The target is a roadblock/LC7 domain-containing protein from Cellvibrio.

Target sequence: MMIEKNDFVIEKSELKNIFSKIFSSCNSIYATLISTTDGHPLVKQSRVNLNESTLAAMTSSCIALGDRIATEVEQNGCELTLIQNTEGYLAIKRVSRKWVITVLADKNVNLGLLLTATKNAAKLLEEELLASIKN

Starting minibinder sequence: NEDFEIEFFPAGGSVKDADKALKSAKKIVKKSGNKELSESFEILERSHNAFLKRRKNGELSDSETSFFISVFLEALDVLADAA

Computed backbone of the complex, before any changes:
């Protein structure tokens, strides 16, 4: 049986392309995780051992806290959180109501490139989620 | 690092959850009277039917099944919120 290419909302090949663009944008980026705001990991690609379940749960909590802080200061929802650590960075970006992308980089990363790569990936993911709806 | 492959994880949703979400979204979209949302819903309904057919035929791995359900549930949620 033949099934058309866009029978699914997101093709695996498109997801692979998005991840490839993230990692090719900067050598300092070493891990990417897509997860839900409920704390469930969906997709991971990492150069290092990464506990996807723990990170997904923690990013869920981070987004929830960011939303509460944004509400407190009358800025509405949290769209992006950047955490700068001693040995690296992570950018946590909302993709849709329930999807989040987290991108990890070592401390030598160009921060502008990290943020741009994260925002572009989130935009592409959201566009793929909505492609069939838009038309 | 030999393990630099994309890994997909089981979602919390089930085929039953997808069926339920589809029925719920249909009611919301129909009540809205919005033609564009109705057309979008028909596309999602066709995607769901294609998924069910491929699953019945054994053409989907467990990871592909879980990924589709997660994507499908999110797309339906977005559609219902727009109505």
């Amino acid at each position: 049986m033949m099934i058309e290419k866009n029978d699914f909302v997101i093709e695996k090949s498109e997801l692979k392309n998005i991840f490839s663009k993230i990692f090719s944008s900067c050598n300092s980026i070493y891990a990417t995780l897509i997860s839900t705001t409920d704390g469930h990991p969906l997709v991971k690609q990492s150069r290092v051992n990464l506990n996807e379940s723990t990170l997904a749960a923690m990013t869920s909590s981070c987004i929830a806290l960011g939303d509460r802080i944004a509400t407190e200061v009358e800025q509405n929802g949290c769209e992006l959180t950047l955490i700068q650590n001693t040995e690296g960075y992570l950018a946590i970006k909302r993709v849709s109501r329930k999807w989040v992308i987290t991108v990890l980089a070592d401390k030598n990363v160009n921060l502008g490139l990290l943020l741009t790569a994260t925002k572009n990936a989130a935009k592409l993911l959201e566009e793929e989620l909505l492609a069939s709806i838009k038309n | 690092n030999e393990d630099f492959e994309i890994e997909f994880f089981p979602a919390g949703g089930s085929v039953k959850d997808a069926d339920k979400a589809l029925k719920s979204a249909k009611k919301i979209v129909k009540k809205s009277g919005n033609k564009e949302l109705s057309e979008s819903f028909e596309i999602l309904e066709r995607s769901h039917n294609a998924f069910l057919k491929r699953r019945k035929n054994g053409e989907l791995s467990d990871s592909e099944t879980s990924f589709f359900i997660s994507v499908f549930l999110e797309a339906l949620d977005v559609l219902a919120d727009a109505a």

All structures and changes in binding described here are computed predictions, not measurements.

## Design 1: position 9

Changing binder Phe9 to Ile leaves predicted binding about the same as in the starting design, the first baseline. Both residues, on the binder's first strand, form a backbone hydrogen bond with target Leu42 and lie against target Pro41 through Lys44 and Glu52. A branched hydrophobic side chain apparently serves as well as the ring. The baseline keeps Phe9.

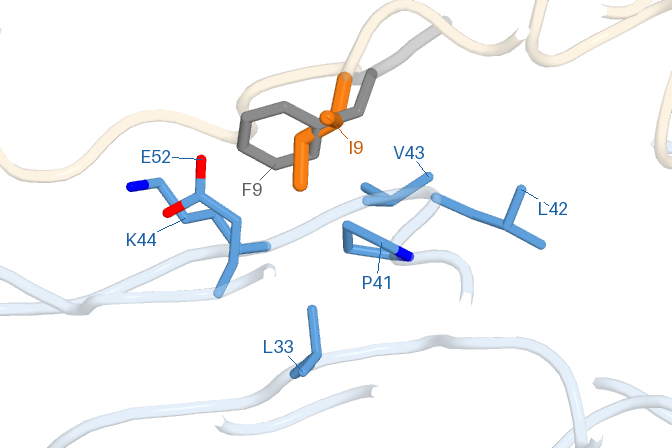
Phe9 to Ile near target Pro41 through Lys44 and Glu52, with the old side chain gray, the new one orange and target residues blue. In every panel, a dashed line is a polar contact in that particular model; the text follows the consensus of the predictions, so the two can differ.

## Design 2: position 74

With binder Glu74 changed to Gln, predicted binding is weaker. From the third helix, the glutamate hydrogen-bonds to target Ser96 and the backbone of Arg97 and Lys98, while touching Trp99 and Leu129. The variant cannot be placed reliably, but since Gln is similar in size, the lost charge is a likely cause. Glu74 stays.

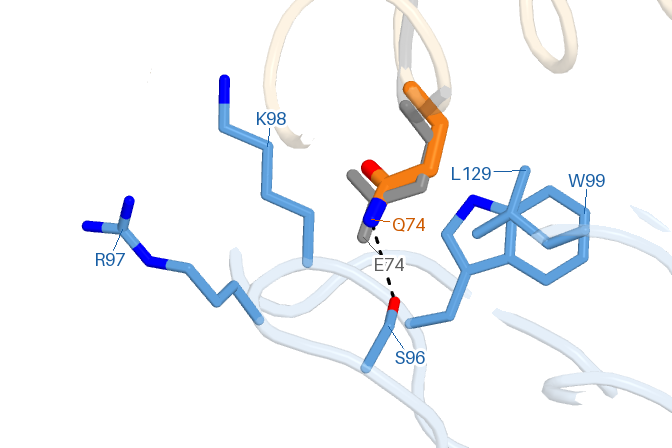
Glu74 to Gln beside target Ser96 through Trp99 and Leu129.

## Design 3: position 67

Substituting binder Phe67 to His is expected to reduce affinity. This third-helix ring rests on target Ile10, Leu15 and Val43. The histidine's position is uncertain, though a smaller, polar ring plausibly suits that hydrophobic patch less well. The substitution is dropped.

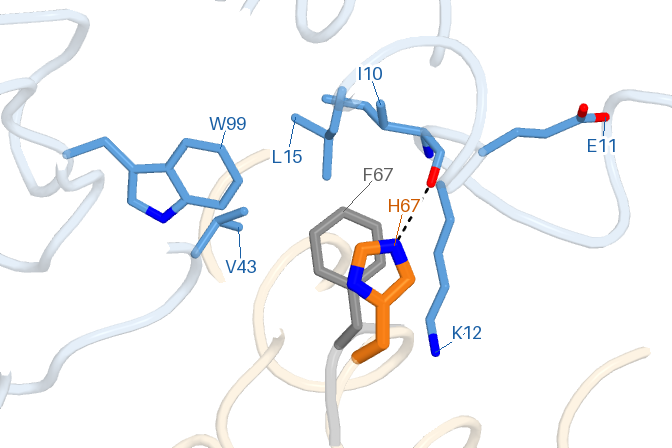
Phe67 to His near target Ile10, Leu15, Val43 and Trp99.

## Design 4: positions 8, 44, 60 and 61

The modelled interface deteriorates when the binder takes Phe8 to Met, Leu44 to Phe, Leu60 to Asn and Ser61 to Ala. In the baseline, the strand's Phe8 sits against target Lys12, Leu15 and Val43, and the second helix's Leu44 meets target Ile133. The other two are loop residues without lasting target contact. Disturbed hydrophobic packing could be responsible, but no dependable structure emerges and no substitution can be singled out. None is kept.

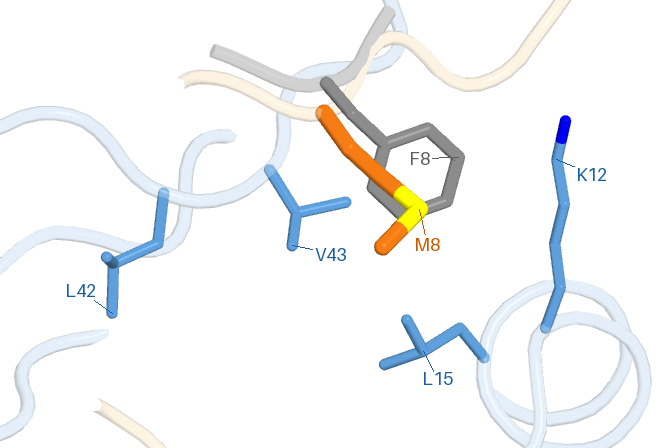
Phe8 to Met with target Lys12, Leu15, Leu42 and Val43.

## Design 5: positions 74 and 77

Pairing Glu74 to Tyr with Asp77 to Asn in the binder gives weaker predicted binding. This removes both the carboxylate that binds the target's Ser96 to Lys98 loop and its neighbor, which forms a salt bridge with target Arg97. The new arrangement is unresolved, but that positively charged loop probably prefers acidic partners. The baseline stands.

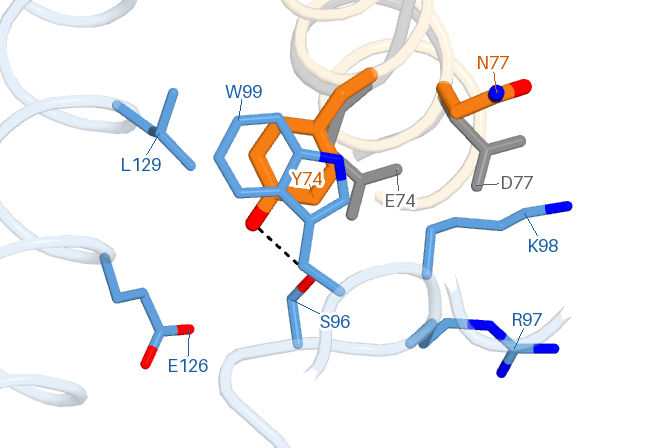
Glu74 to Tyr and Asp77 to Asn beside target Ser96 through Trp99, Glu126 and Leu129.

## Design 6: positions 7, 44, 59 and 77

Binder substitutions Glu7 to Asn, Leu44 to Ile, Glu59 to Gln and Asp77 to Thr make little difference to predicted binding. Asn7 keeps the strand's backbone hydrogen bond with target Lys44, and Thr77 still touches target Arg97, although both salt bridges disappear. Ile44 meets target Phe8 instead of Ile133, and loop position 59 stays clear of the target. Those salt bridges seem dispensable, unless new packing on target Phe8 and Val9 compensates. Nothing is carried forward.

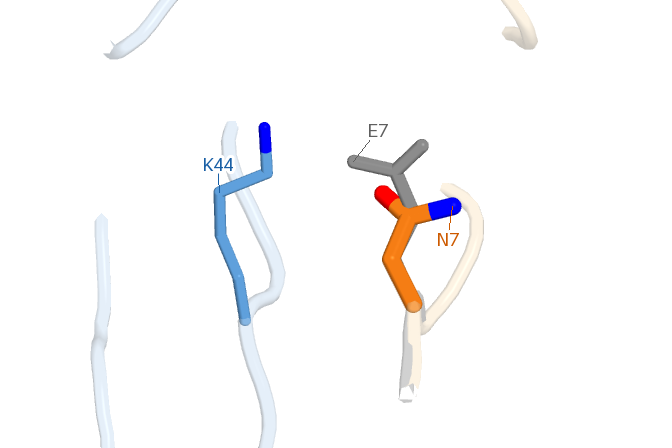
Glu7 to Asn next to target Lys44.

## Design 7: positions 9 and 54

Combining Phe9 to Ile with Arg54 to Ala in the binder is expected to reduce affinity. Arg54 reaches from the second helix to target Ile3, which alanine is probably too short to do. Since Ile9 alone is neutral, suspicion falls on Ala54 or the combination, though the model is too uncertain to show why. Both are set aside.

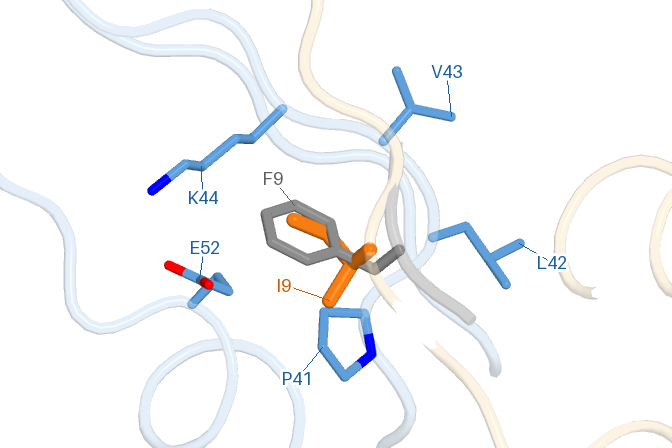
Phe9 to Ile beside target Pro41 through Lys44 and Glu52.

## Design 8: positions 4, 6, 8 and 53

Predicted binding is much weaker with binder Phe4 to Thr, Ile6 to Glu, Phe8 to Glu and Lys53 to Phe. In the baseline's opening loop, Phe4 covers target Phe23 and Gln45 through Arg47, while Ile6 touches target Lys16, Phe19 and Gln45. Phe8 rests on target Leu15 and Val43, and Lys53, on the second helix, has no regular partner. No trustworthy complex results. Placing charges against hydrophobic surface is a plausible cause, but individual effects are unknown. The baseline is unchanged.

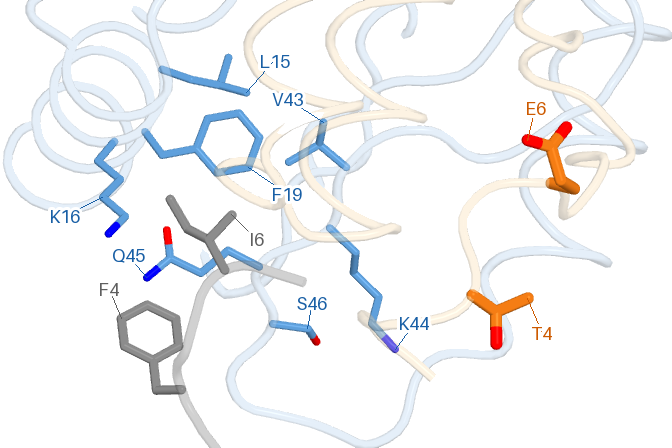
Ile6 to Glu and Phe4 to Thr, laid onto the earlier design's pose, near target Leu15, Lys16, Phe19 and Val43 through Ser46.

## Design 9: position 74

Shortening binder Glu74 to Ser makes the modelled interface deteriorate. The variant's placement is unclear, but serine lacks both the reach and the charge that glutamate brings to target Ser96, Arg97 and Lys98. Together with the Gln result, this suggests that polarity alone is insufficient. Glu74 remains.

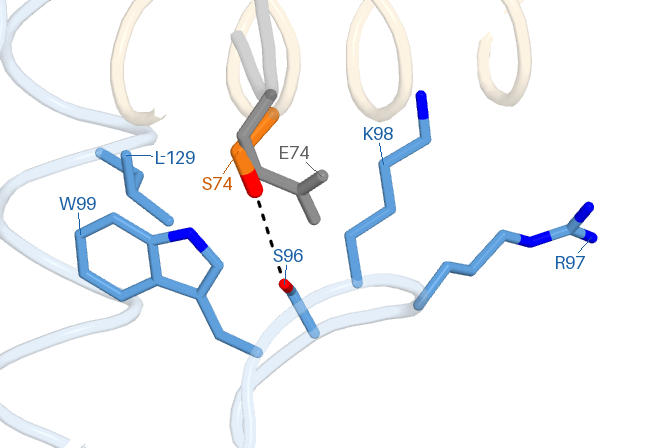
Glu74 to Ser facing target Ser96 through Trp99 and Leu129.

## Design 10: position 71

Changing binder Val71 to Ala is expected to enhance affinity greatly. This third-helix position touches target Val9, Ile10 and Trp99 both before and after. Elsewhere, binder Ala11 gains contact with target His40, and binder Ile43 with target Asn135. Valine may crowd the site, with alanine letting the helix settle closer; alanine also favors helical structure. This design becomes the baseline.

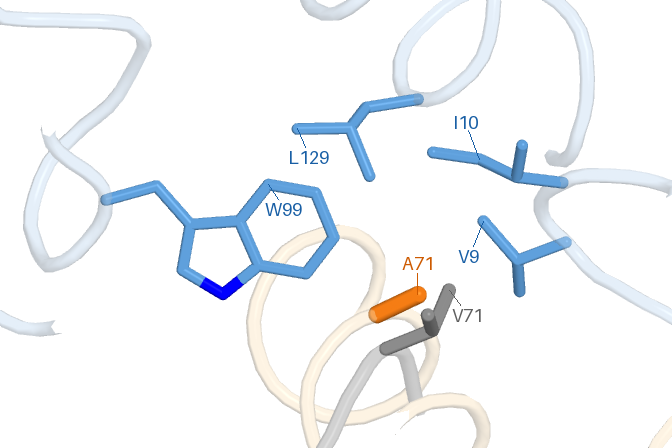
Val71 to Ala among target Val9, Ile10, Trp99 and Leu129.

## Design 11: positions 51 and 78

The modelled interface improves with binder Phe51 to Ile and Val78 to Ile. Position 51, on the second helix, stays against target Phe8. On the third helix, Ile78 retains target Leu130 and also reaches Ile133, which binder Leu44 no longer touches. The extra carbon may fill this hydrophobic patch better, but the gain belongs to the pair. Both join the baseline.

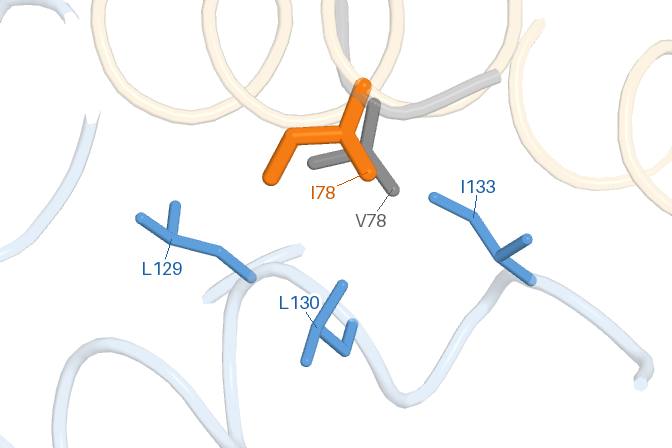
Val78 to Ile against target Leu129, Leu130 and Ile133.

## Design 12: position 47

Binder Ser47 to Lys has no clear effect on predicted binding. From the second helix, serine hydrogen-bonds to the backbone of target Asp7. The longer lysine bonds instead to the backbone of target Asn6 and Phe8 and lies along Asp7 through Val9. Its broader contact may be offset by the cost of immobilizing a flexible side chain. The baseline retains Ser47.

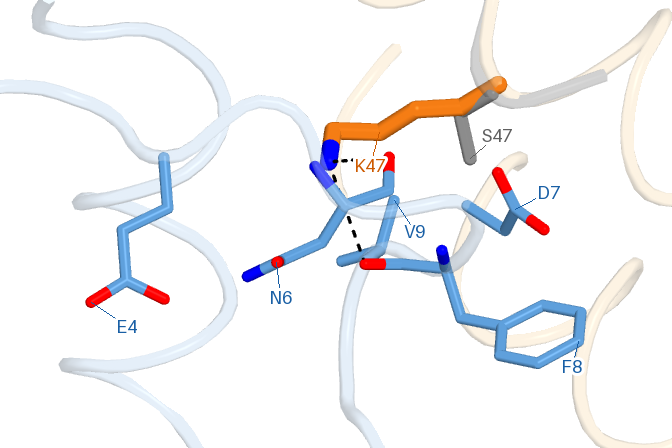
Ser47 to Lys alongside target Glu4 and Asn6 through Val9.

## Design 13: positions 11, 51, 74 and 77

Together, binder Ala11 to Phe, Ile51 to Glu, Glu74 to Lys and Asp77 to Gln are expected to reduce affinity sharply. The model offers no reliable geometry, so explanations are tentative. Lys74 would face the like charges of target Arg97 and Lys98, and Gln77 gives up the salt bridge to Arg97. Glu51 would put charge against target Phe8, while Phe11 might crowd target His40 from its loop. All are discarded.

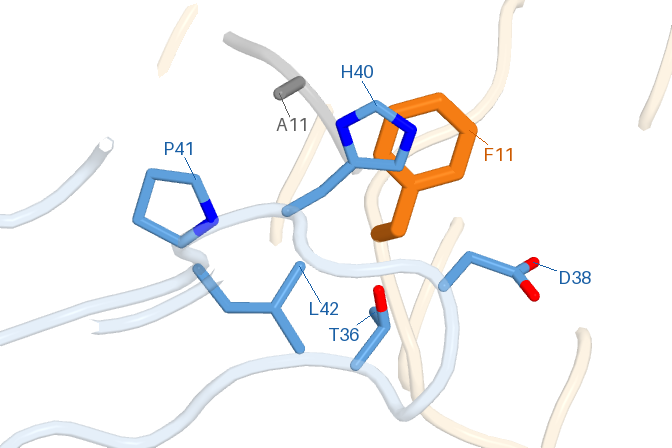
Ala11 to Phe, laid onto the earlier design's pose, near target Thr36, Asp38 and His40 through Leu42.

## Design 14: positions 7, 36, 51 and 60

Predicted binding is weaker after binder Glu7 to Met, Glu36 to Leu, Ile51 to Tyr and Leu60 to Val. Met7 keeps the backbone bond to target Lys44 but loses the salt bridge, a loss tolerated in design 6. Leu36, on the second helix, makes fuller contact with target Lys134 and Asn135. Tyr51 still meets target Phe8, whereas the shorter Val60 only grazes it. Poorer packing around that ring may contribute, but the contacts give no clear explanation. The baseline holds.

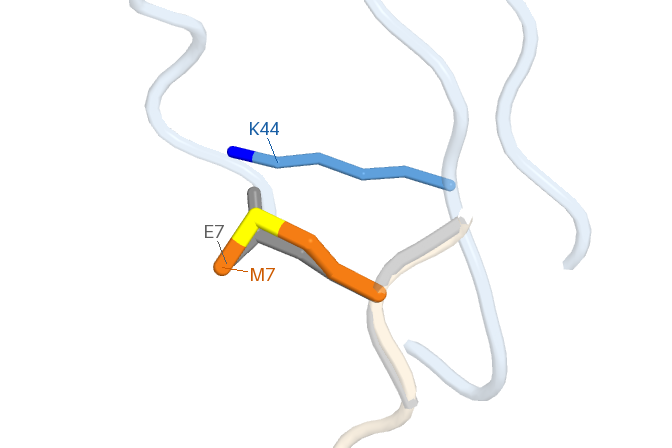
Glu7 to Met beside target Lys44.

## Design 15: positions 4, 7, 11 and 47

With binder Phe4 to Ala, Glu7 to Asp, Ala11 to Ile and Ser47 to Lys, predicted binding is stronger. Ala4 gives up the ring's packing but keeps a backbone hydrogen bond to target Gln45. Asp7 preserves backbone pairing with target Lys44 without the salt bridge. Ile11 touches target Leu42 as well as His40, and Lys47 bonds to the backbone of target Asn6 and Phe8 while reaching Ser132. The added hydrophobic contact of Ile11 may help, but it is not tested separately, and Lys47 alone is neutral. All four enter the baseline.

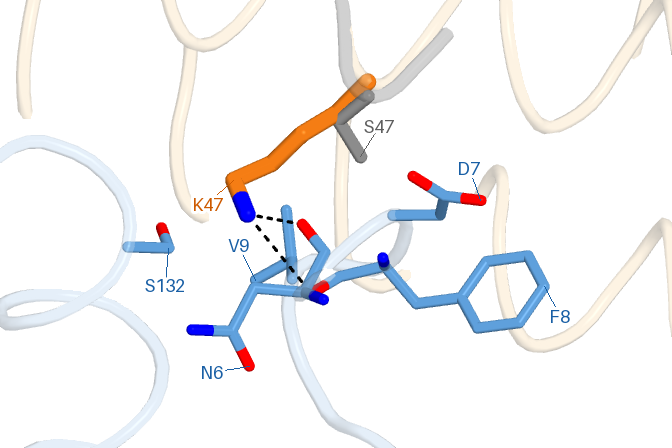
Ser47 to Lys with target Asn6 through Val9 and Ser132.

## Design 16: positions 3, 5, 7 and 54

Expected affinity holds roughly steady with binder Asp3 to Ser, Glu5 to Asn, Asp7 to Glu and Arg54 to Gln. In the opening loop, Ser3 trades a salt bridge with target Arg47 for contact with Gln45, and position 5 remains peripheral. Glu7 keeps the pairing with target Lys44. Gln54 replaces a salt bridge to target Asp7 with a hydrogen bond and still touches target Phe8. These positions appear to accept varied polar residues. None of the substitutions is adopted.

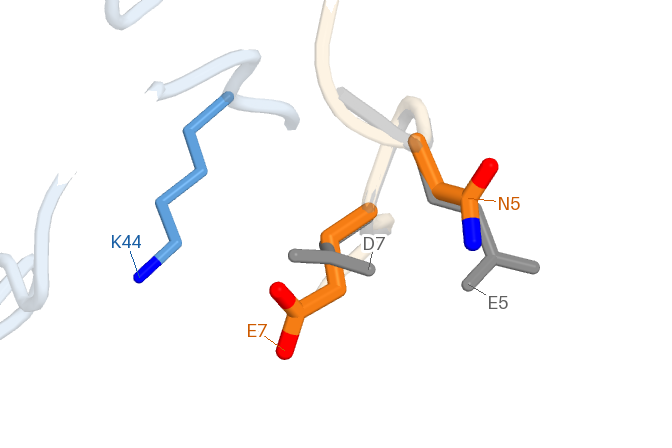
Asp7 to Glu and Glu5 to Asn near target Lys44.

## What the predictions favor

Design 15 is the best overall, with much stronger predicted binding than the start and a confidently modelled interface. It carries Ala4, Asp7, Ile11, Lys47, Ile51, Ala71 and Ile78.

Final sequence: NEDAEIDFFPIGGSVKDADKALKSAKKIVKKSGNKELSESFEILERKHNAILKRRKNGELSDSETSFFISAFLEALDILADAA

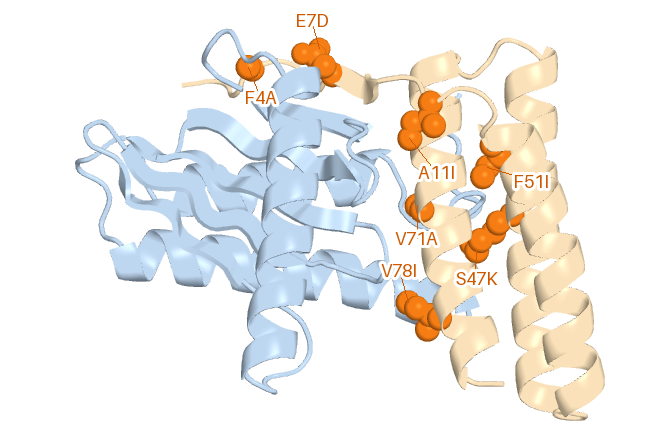
The final complex, with the target pale blue, the binder pale orange and side chains that differ from the start as orange spheres.

The predictions favor a binder strand that pairs through positions 7 and 9 with the backbone of target Lys44 and Leu42. Position 7 accepts several polar side chains, and position 9 takes Phe or Ile. Hydrophobic residues at binder positions 6, 8 and 11 cover the surrounding surface, although position 4 needs no ring.

On the third helix, the clearest preferences are Phe67 against target Leu15 and Val43, a small Ala71 against target Val9, Ile10 and Trp99, and Glu74 at the target's Ser96 to Lys98 loop. Binder Ile51 and Ile78, supported only as a pair, supply hydrophobic contact with target Phe8 and Leu130.

The models argue against replacing Glu74, making position 67 polar or restoring valine's bulk at 71. Less directly, they discourage charges at binder positions 6, 8 and 51. Several peripheral salt bridges appear optional, and a good fit seems to matter more than added contact.